A two-helix minibinder against an Enterobacterales DUF2509 domain-containing protein

The starting design was a 93-residue minibinder, two helices joined by a proline-rich loop, lying along a helical stretch of its target, a DUF2509 domain-containing protein from Enterobacterales. Nothing was measured; all structures and effects on binding were computed.

Target sequence: MVLMLLLLGSLTLHASRTQLALGMVLVADEQQHHKDFWQAQAALQWGLTQSWPAVVGWQCQTWAPQQWRSCLLRMEEGNAVLSGQGEGRELRLWQWVSPQGQTVQPQRHGWLDFCPLGKPENCQPQTESAGL

Starting design: DRRRRRRRRIIRRIIRRIIKIIVIINIILETYLQIKQFNKLLRILSSLPPPPPPTPASRRLHRRVERLKRRLLRRLLRQIAPNILIIIIIIIA

The two are predicted to dock like this:
């Protein structure tokens, strides 16, 4: 009886410490995901205020104080998509835009949290390294 | 004497009861600390800043947090189930 109670107590204490550590990792991951999301959305909003040369293809701008990155893809069909991304983070947010000279206007219902292009390889800007 | 043996038996029963109660109180306290830690994690998740418009972004982040809350709750229930079983065993014995 006493040995069984001591063994069960030891196992529950060990399990409790392990579960706390795992729970804290999961919560920290979610906090980081929220940070990445806010940075990507901020980068996207910043990119909407920038001037973009009327050149077909990918163009990227970086806001130096926070290192937010915004990339515009102008397509030959005349449509364009803008992406926003935090410094060194993989999360990207996307917005369909209507180009008007060197400015862009966001399209209604054009916000996406995934790349809208058909092929995943087309979702990486040309100005990024091809060293993958 | 016969009277002394009876008093010793009664005292032993009382001592066993007191030890039993102390063990149950310790298990309840450990379970309470586990629930308190869980509530702390939930409070952190509930304090995350609200997602910005538009509506699809808000919904997806909300769903992510709700899934994580359910995962943490399932982990808590797996943690406390042995404690409840141990208490039942001690009460029966």
């Amino acid at each position: 009886m006493v040995l069984m109670l001591l063994l069960l107590g030891s196992l529950t204490l060990h399990a409790s410490r392990t579960q706390l550590a795992l729970g804290m990792v999961l919560v920290a991951d979610e906090q980081q995901h929220h940070k990445d999301f806010w940075q990507a959305q901020a980068a996207l909003q910043w990119g909407l205020t920038q001037s973009w040369p009327a050149v077909v293809g990918w163009q990227c701008q970086t806001w130096a104080p926070q290192q937010w990155r915004s990339c515009l893809l102008r397509m030959e069909e005349g449509n364009a998509v803008l992406s926003g991304q935090g410094e060194g983070r993989e999360l990207r947010l996307w917005q369909w835009v209507s180009p008007q000279g060197q400015t862009v206007q966001p399209q209604r219902h054009g916000w996406l949290d995934f790349c809208p292009l058909g092929k995943p390889e087309n979702c990486q800007p040309q100005t990024e390294s091809a060293g993958l | 004497d016969r009277r002394r043996r009876r008093r010793r038996r009664i005292i032993r029963r009382i001592i066993r009861r007191i030890i039993k109660i102390i063990v149950i109180i310790n298990i309840i306290l450990e379970t309470y600390l586990q629930i308190k830690q869980f509530n702390k994690l939930l409070r952190i998740l509930s304090s995350l800043p609200p997602p910005p418009p538009p509506t699809p972004a808000s919904r997806r982040l909300h769903r992510r947090v709700e899934r994580l809350k359910r995962r943490l709750l399932r982990r808590l229930l797996r943690q406390i189930a042995p404690n409840i079983l141990i208490i039942i065993i001690i009460i029966i014995a």

The binder's first helix laid Gln37, Leu41, Ile44 and Leu45 against the target from Leu20 to Gln31. Its loop passed over target His34, Phe37 and Trp38, and its second helix began beside target Trp111 and ran back toward target Leu8. Along the way, binder Arg60 and Arg64 formed salt bridges with target Asp113 and Glu30, respectively. Each mutant was made from, and compared with, the best design so far, here called the working design.

1. With Q37R/L48I, the binder was predicted to bind less tightly. Binder Gln37 had rested on target Leu20, and binder Leu48 on target Gln31 and His34. The mutant could not be placed reliably. A new charge beside a leucine or a β-branched side chain in the loop might have been responsible, and neither replacement was kept.

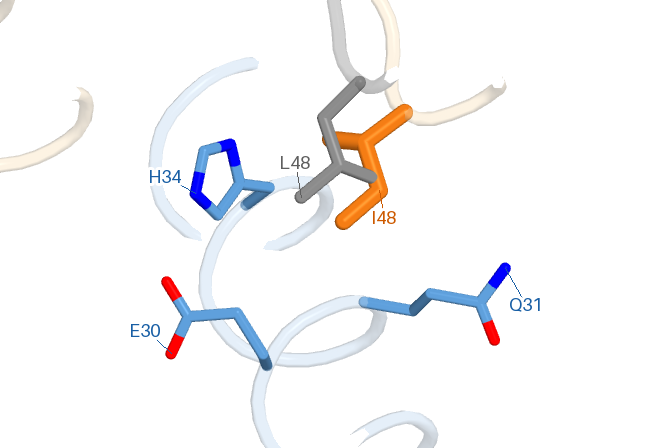
L48I near target Glu30, Gln31 and His34, with the old side chain gray, the new one orange and target residues blue. Here and below, any dashes link polar atoms that lie close in one sampled model; the discussion ignores those that don't recur across predictions.

2. Once V65T was introduced, the modelled interaction strengthened. In the second helix, binder Val65 had simply leaned on target Glu30, whereas threonine hydrogen-bonded to target Glu30 and His34. A hydroxyl on a side chain of nearly the same shape probably suited these polar neighbours better than a methyl group. This mutant became the working design.

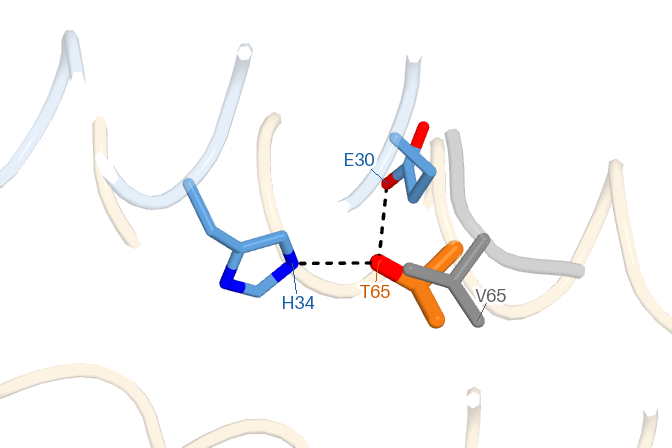
V65T beside target Glu30 and His34.

3. Relative to the working design, S47N/P52L/A57P made a better predicted binder. At the start of the second helix, Pro57 kept alanine's contacts with target Phe37 and Asp113 and added Trp111 and Leu112. Binder position 52 exchanged packing against target Phe37 and Trp38 for a backbone hydrogen bond to Gln41, while binder position 47 had no stable partner. Proline's ring plausibly fitted the aromatic patch, though it was not tested alone. All three were carried forward.

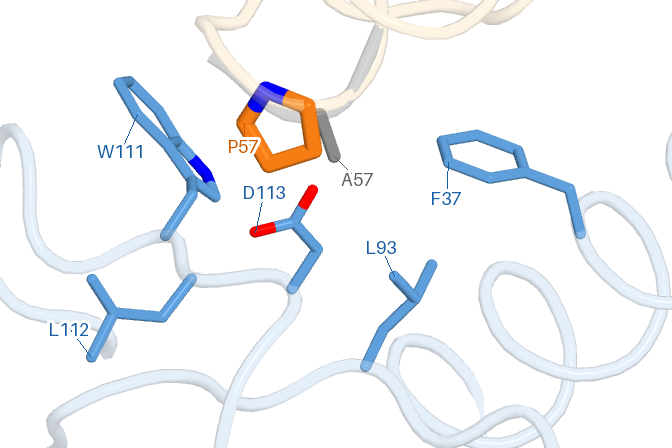
A57P among target Phe37, Trp111, Leu112 and Asp113.

4. Following L52Y/P56M/L68R, the binder was expected to bind far less tightly. Binder Leu52 had bonded to target Gln41, binder Pro56 had grazed target Trp111, and binder Leu68 had covered target Leu26 and Glu30. No dependable complex emerged. Losing the leucine's hydrophobic cover at 68 or the proline's rigidity could have mattered, and the set was dropped.

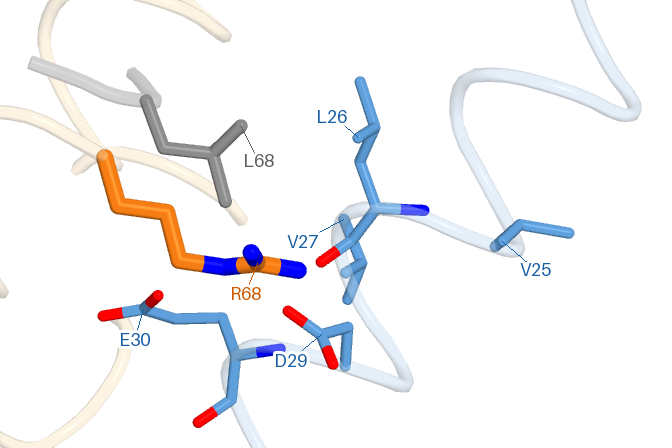
L68R laid onto the earlier pose, near target Leu26, Val27 and Glu30.

5. With I15L/L41N/I86V, the binder appeared to bind more tightly in the model. Binder Leu41 had spanned target Gly23, Met24 and Val27; asparagine retained only Val27, while binder Gln37 picked up target Met24. Binder Val86 brushed target Leu8, and position 15 made no lasting contact. These small shifts did not explain the gain, but all three replacements were kept.

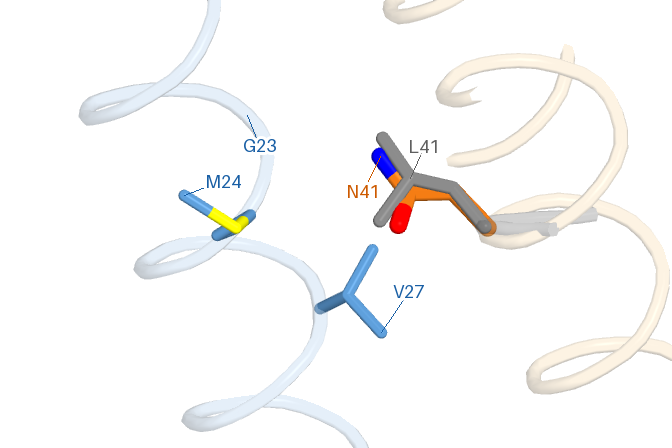
L41N facing target Gly23, Met24 and Val27.

6. Once L29K/P82I was introduced, the predicted interaction grew stronger. Neither binder position engaged the target steadily before or after. Elsewhere, binder Ile19, Lys20 and Ile27 settled onto target Leu6, Leu5 and Thr12, respectively, and binder Gln34 lost a hydrogen bond to target Ser16. Removing a proline from within the second helix may have improved how both helices lay, although Lys29 could also have contributed. Both joined the working design.

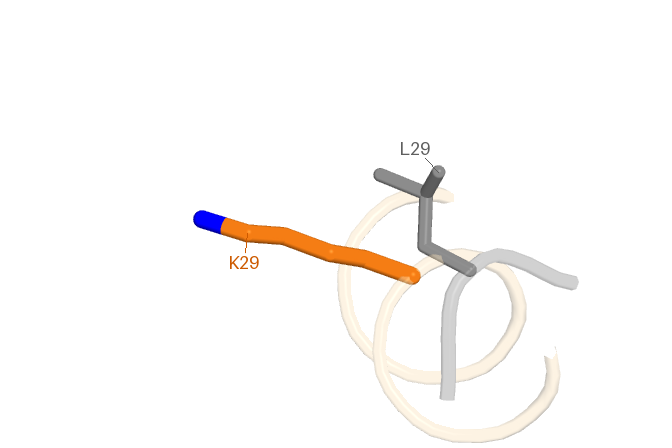
L29K, with no target residue close enough to be drawn.

7. Compared with the working design, S58A gave a roughly equivalent predicted binder. Serine and alanine alike only skimmed target Phe37, suggesting that the hydroxyl contributed little. Binder Pro51 gained a contact with the same ring to no evident benefit, and Ser58 stayed.

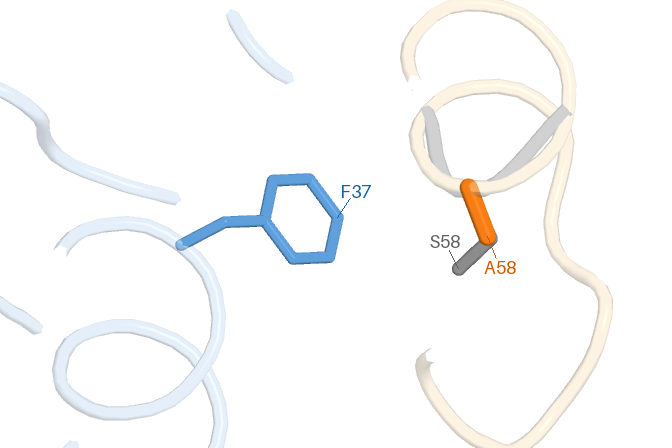
S58A beside target Phe37.

8. Following R5H/K20A, the binder was expected to bind about as tightly as before. Binder position 5 had no regular partner in either form. Shortening binder Lys20 loosened its contact with target Leu5, and binder Ile89 left target Leu8, so those contacts seemed dispensable. The pair was not adopted.

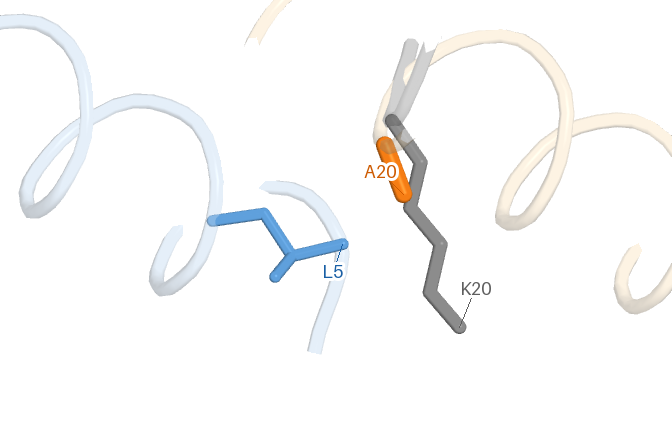
K20A beside target Leu5.

9. With T55G/N83H, the binder was predicted to bind more tightly. In the loop, Gly55 kept only a trace of threonine's contact with target Trp111, but binder Ser58 now met that ring. Binder His83, like the asparagine, grazed target Thr12 and Ser16. Target Ser16 gained hydrogen bonds from binder Glu30 and Gln34 while losing that from binder Gln79. Glycine's backbone freedom may have let the helices resettle, though the replacements were not separated. Both were carried forward.

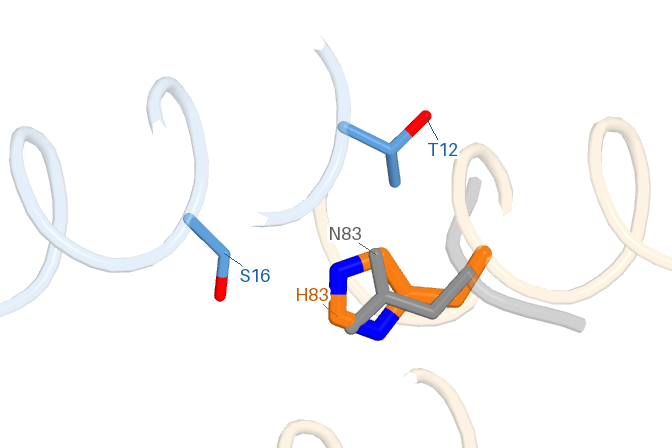
N83H near target Thr12 and Ser16.

10. Once V23N was introduced, the modelled interaction weakened sharply. Binder Val23, in the first helix, had made only glancing contact with target Leu5 and Gly9, yet the mutant had no trustworthy placement. Asparagine is polar and a poor helix former, so it may have disturbed this greasy stretch or the binder's own fold. Valine stayed.

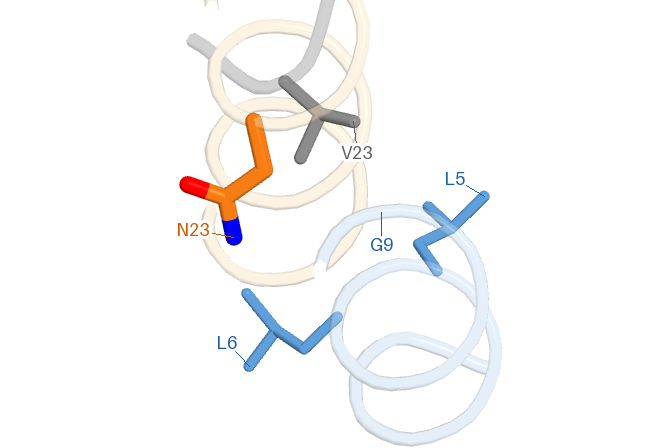
V23N laid onto the earlier pose, near target Leu5, Leu6 and Gly9.

11. Relative to the working design, L45F/P51I/R60L made a poorer predicted binder. Binder Phe45 still lay on target Val27 and Glu30, and binder Ile51 reached target Phe37. Binder Leu60 touched target Asp113 but could not replace arginine's salt bridge, and binder Pro53 and Pro57 lost contacts across target Trp111 to Asp113. Loosening of that patch seemed the likeliest cause, and the set was discarded.

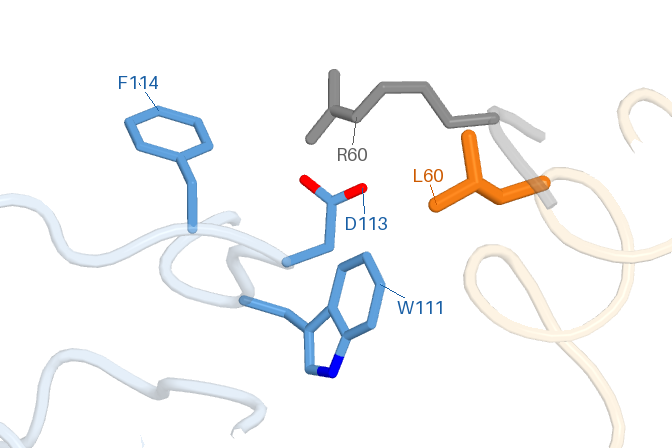
R60L near target Trp111, Asp113 and Phe114.

12. Following L61Y/L72Q, the binder was expected to bind much more weakly. Binder Leu61 had nestled against target His34 and Phe37; tyrosine left His34 and hydrogen-bonded to target His33, while binder Pro57 lost target Phe37 and Leu112. Binder Gln72, like the leucine, skimmed target Gly23, Leu26 and Val27. Crowding at 61 or polarity at 72 could each have hurt, and neither was kept.

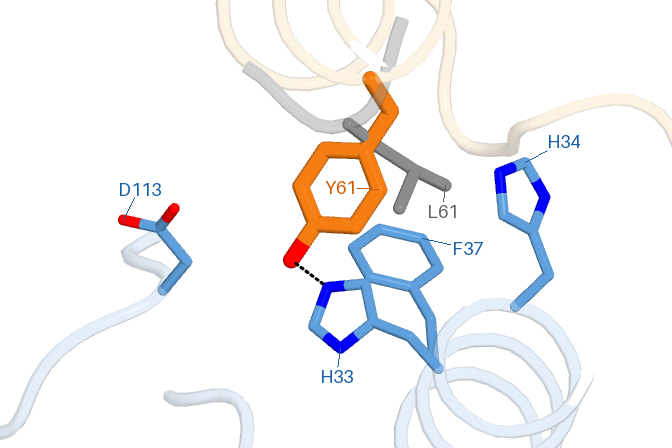
L61Y among target His33, His34, Phe37 and Asp113.

13. With L45N/A93W, the binder appeared far weaker in the model. Binder Leu45 had sat on target Val27 and Glu30, whereas the binder's terminal Ala93 had hardly reached target Met1 and Leu5. The mutant's position was uncertain. Losing the hydrophobic leucine was the more natural explanation, though the bulky tryptophan could not be excluded. Both were dropped.

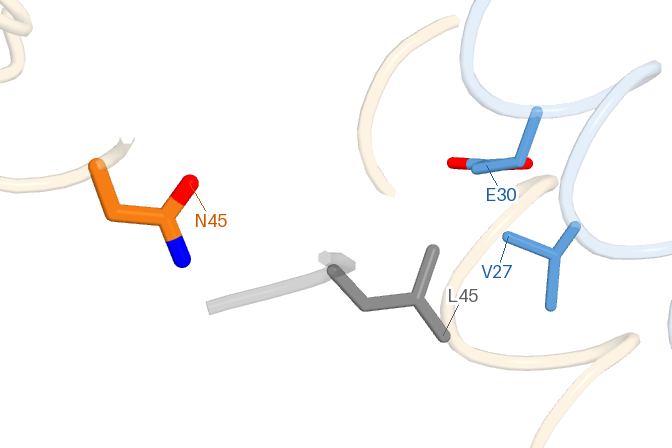
L45N laid onto the earlier pose, facing target Val27 and Glu30.

14. Once R16L/Q34S was introduced, the predicted interaction remained about the same. Binder Leu16 made fuller contact with target Met1 than arginine had. Binder Ser34 preserved a hydrogen bond to target Ser16 but gave up glutamine's contact with target Leu20. Small gains and losses may have cancelled, and the working design stood.

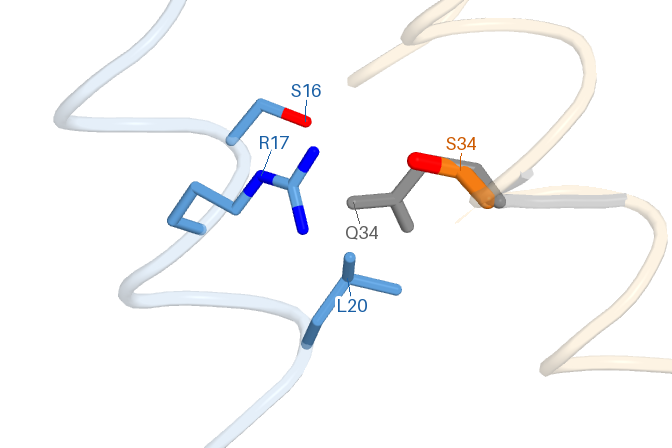
Q34S near target Ser16, Arg17 and Leu20.

15. Against the working design, Q34L/P57Y gave a poorer predicted binder. Binder Leu34 still met target Leu20 but lost the hydrogen bonds to Ser16. Binder Tyr57 reached target Leu91 in place of Trp111 and Leu112, and the salt bridge from binder Arg60 to target Asp113 disappeared. Either lost polar bonding or excess bulk could account for the result, and neither replacement was retained.

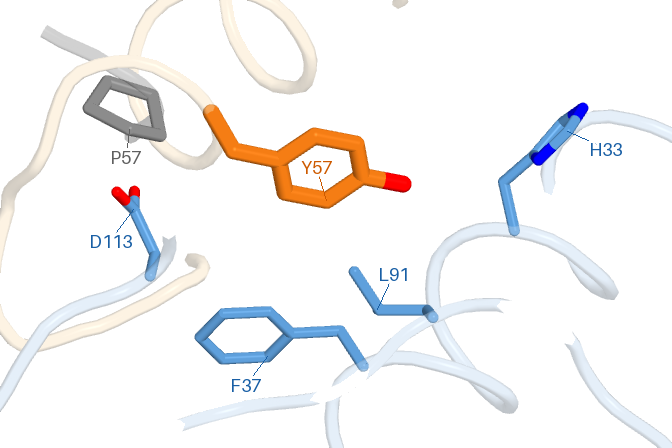
P57Y, with the old binder laid onto the new pose, near target Phe37, Leu91 and Asp113.

16. Following I27K/L45F, the binder was expected to bind far less tightly. Binder Ile27 had rested on target Thr12, and binder Leu45 on target Val27 and Glu30. No reliable arrangement was found. Because Phe45 had preserved its contacts in mutant 11, suspicion fell more on the charge at 27, without clearing the phenylalanine. The pair was set aside.

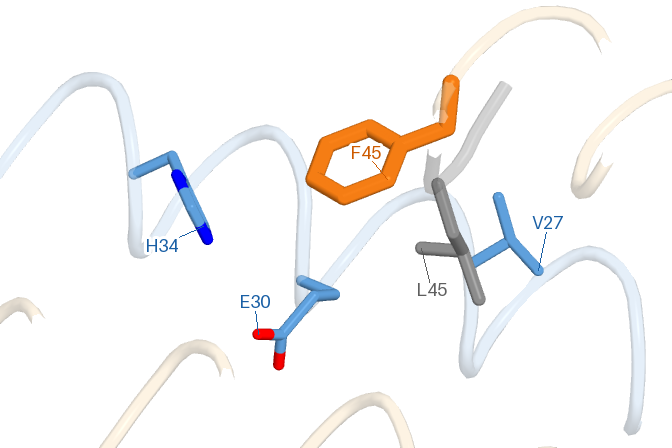
L45F laid onto the earlier pose, near target Val27, Glu30 and His34.

17. With L45R, the binder was predicted to bind much less tightly. Arginine might in principle have paired with target Glu30, but the mutant could not be positioned with confidence. As this replacement came alone, it was the clearest hint that position 45 needed hydrophobic contact with target Val27. Leucine stayed.

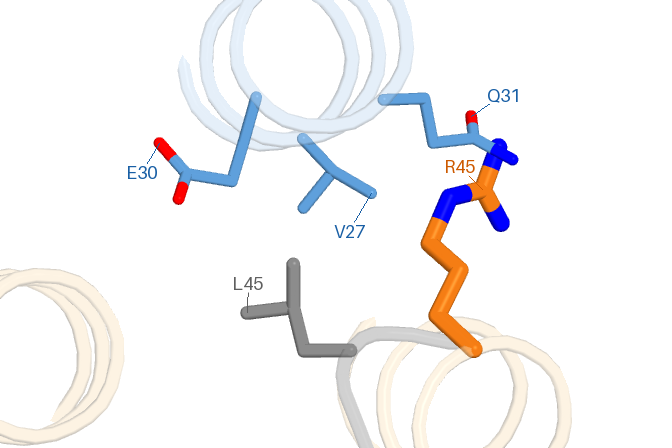
L45R laid onto the earlier pose, near target Val27, Glu30 and Gln31.

18. Once K20V/Q34S/R64H was introduced, the computed interaction weakened greatly. The new contacts could not be read reliably. Changes to binder Lys20, on target Leu5, and binder Gln34, on target Ser16, had been tolerated in mutants 8 and 14. That pointed tentatively to binder Arg64, which had lain against target His33 and formed a salt bridge with target Glu30, a role ill suited to a shorter, mostly neutral histidine. None was kept.

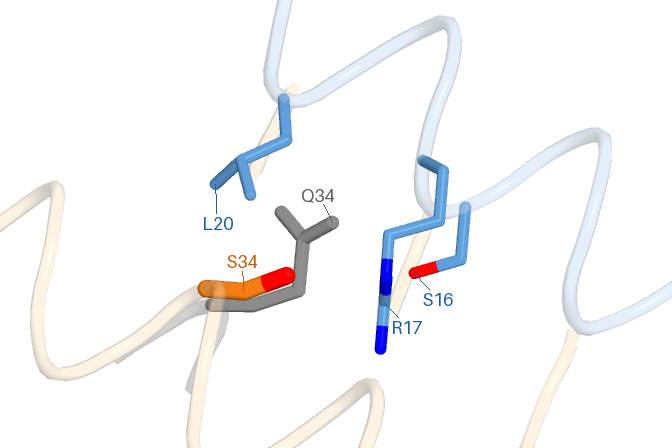
Q34S laid onto the earlier pose, near target Ser16, Arg17 and Leu20.

19. Relative to the working design, K20R/L61I/R75E made a roughly equivalent predicted binder. Binder Ile61 held target His34 and Phe37 and added His33, while binder Arg20 only brushed target Leu5. Despite the charge reversal, binder Glu75 still hydrogen-bonded to target Gln19, though contact with target Leu22 went. The main interactions seemed preserved, and the working design was unchanged.

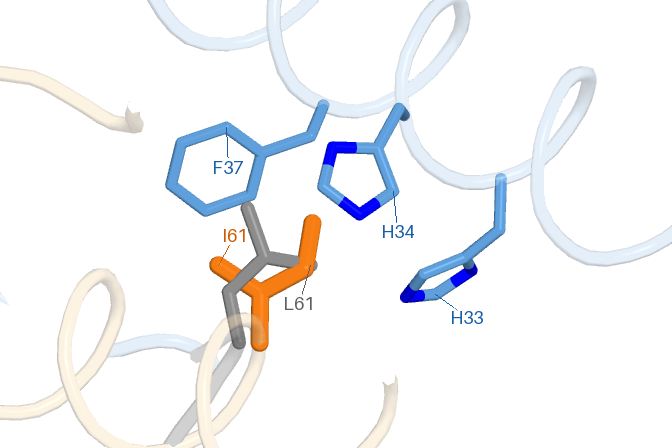
L61I among target His33, His34 and Phe37.

The best design overall was mutant 9, predicted to bind far better than the start, with a confidently modelled interface. It carried I15L/L29K/L41N/S47N/P52L/T55G/A57P/V65T/P82I/N83H/I86V.

Final design: DRRRRRRRRIIRRILRRIIKIIVIINIIKETYLQIKQFNKNLRILSNLPPPLPPGPPSRRLHRRTERLKRRLLRRLLRQIAIHILVIIIIIIA

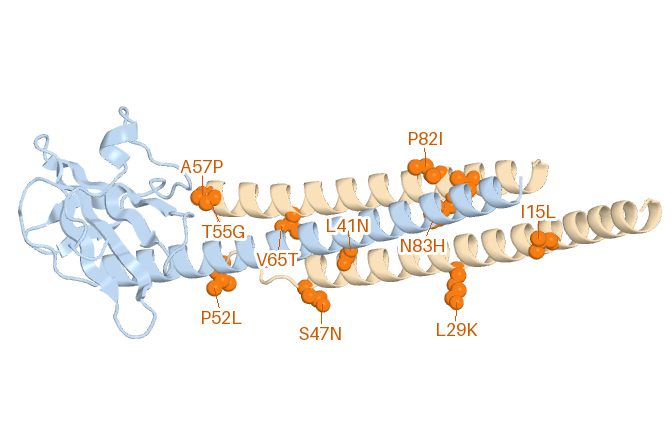
The final complex, with the target pale blue, the binder pale orange and side chains that differ from the start as orange spheres.

For this target, the predictions favored a binder that matched the alternating greasy and polar patches of its helical face. That meant aliphatic side chains: binder Leu45 on target Val27, leucine or isoleucine at 61 against target His34 and Phe37, and binder Val23 near target Leu5, probably with binder Ile27 on target Thr12 and binder Leu68 on target Leu26. Around target Glu30 and His34 they favored the small hydroxyl-bearing Thr65, the only gain traced to a single replacement. On less direct evidence, they favored binder Arg64 and Arg60 opposite target Glu30 and Asp113, a hydrogen-bonding residue at 34 for target Ser16, and a compact proline at 57 against target Phe37 and Trp111. They argued most clearly against asparagine at binder position 23 and arginine at 45 and, from combined replacements only, against tyrosine at 57 or 61, charge at 27 or 68, and giving up the salt bridges at 60 or 64.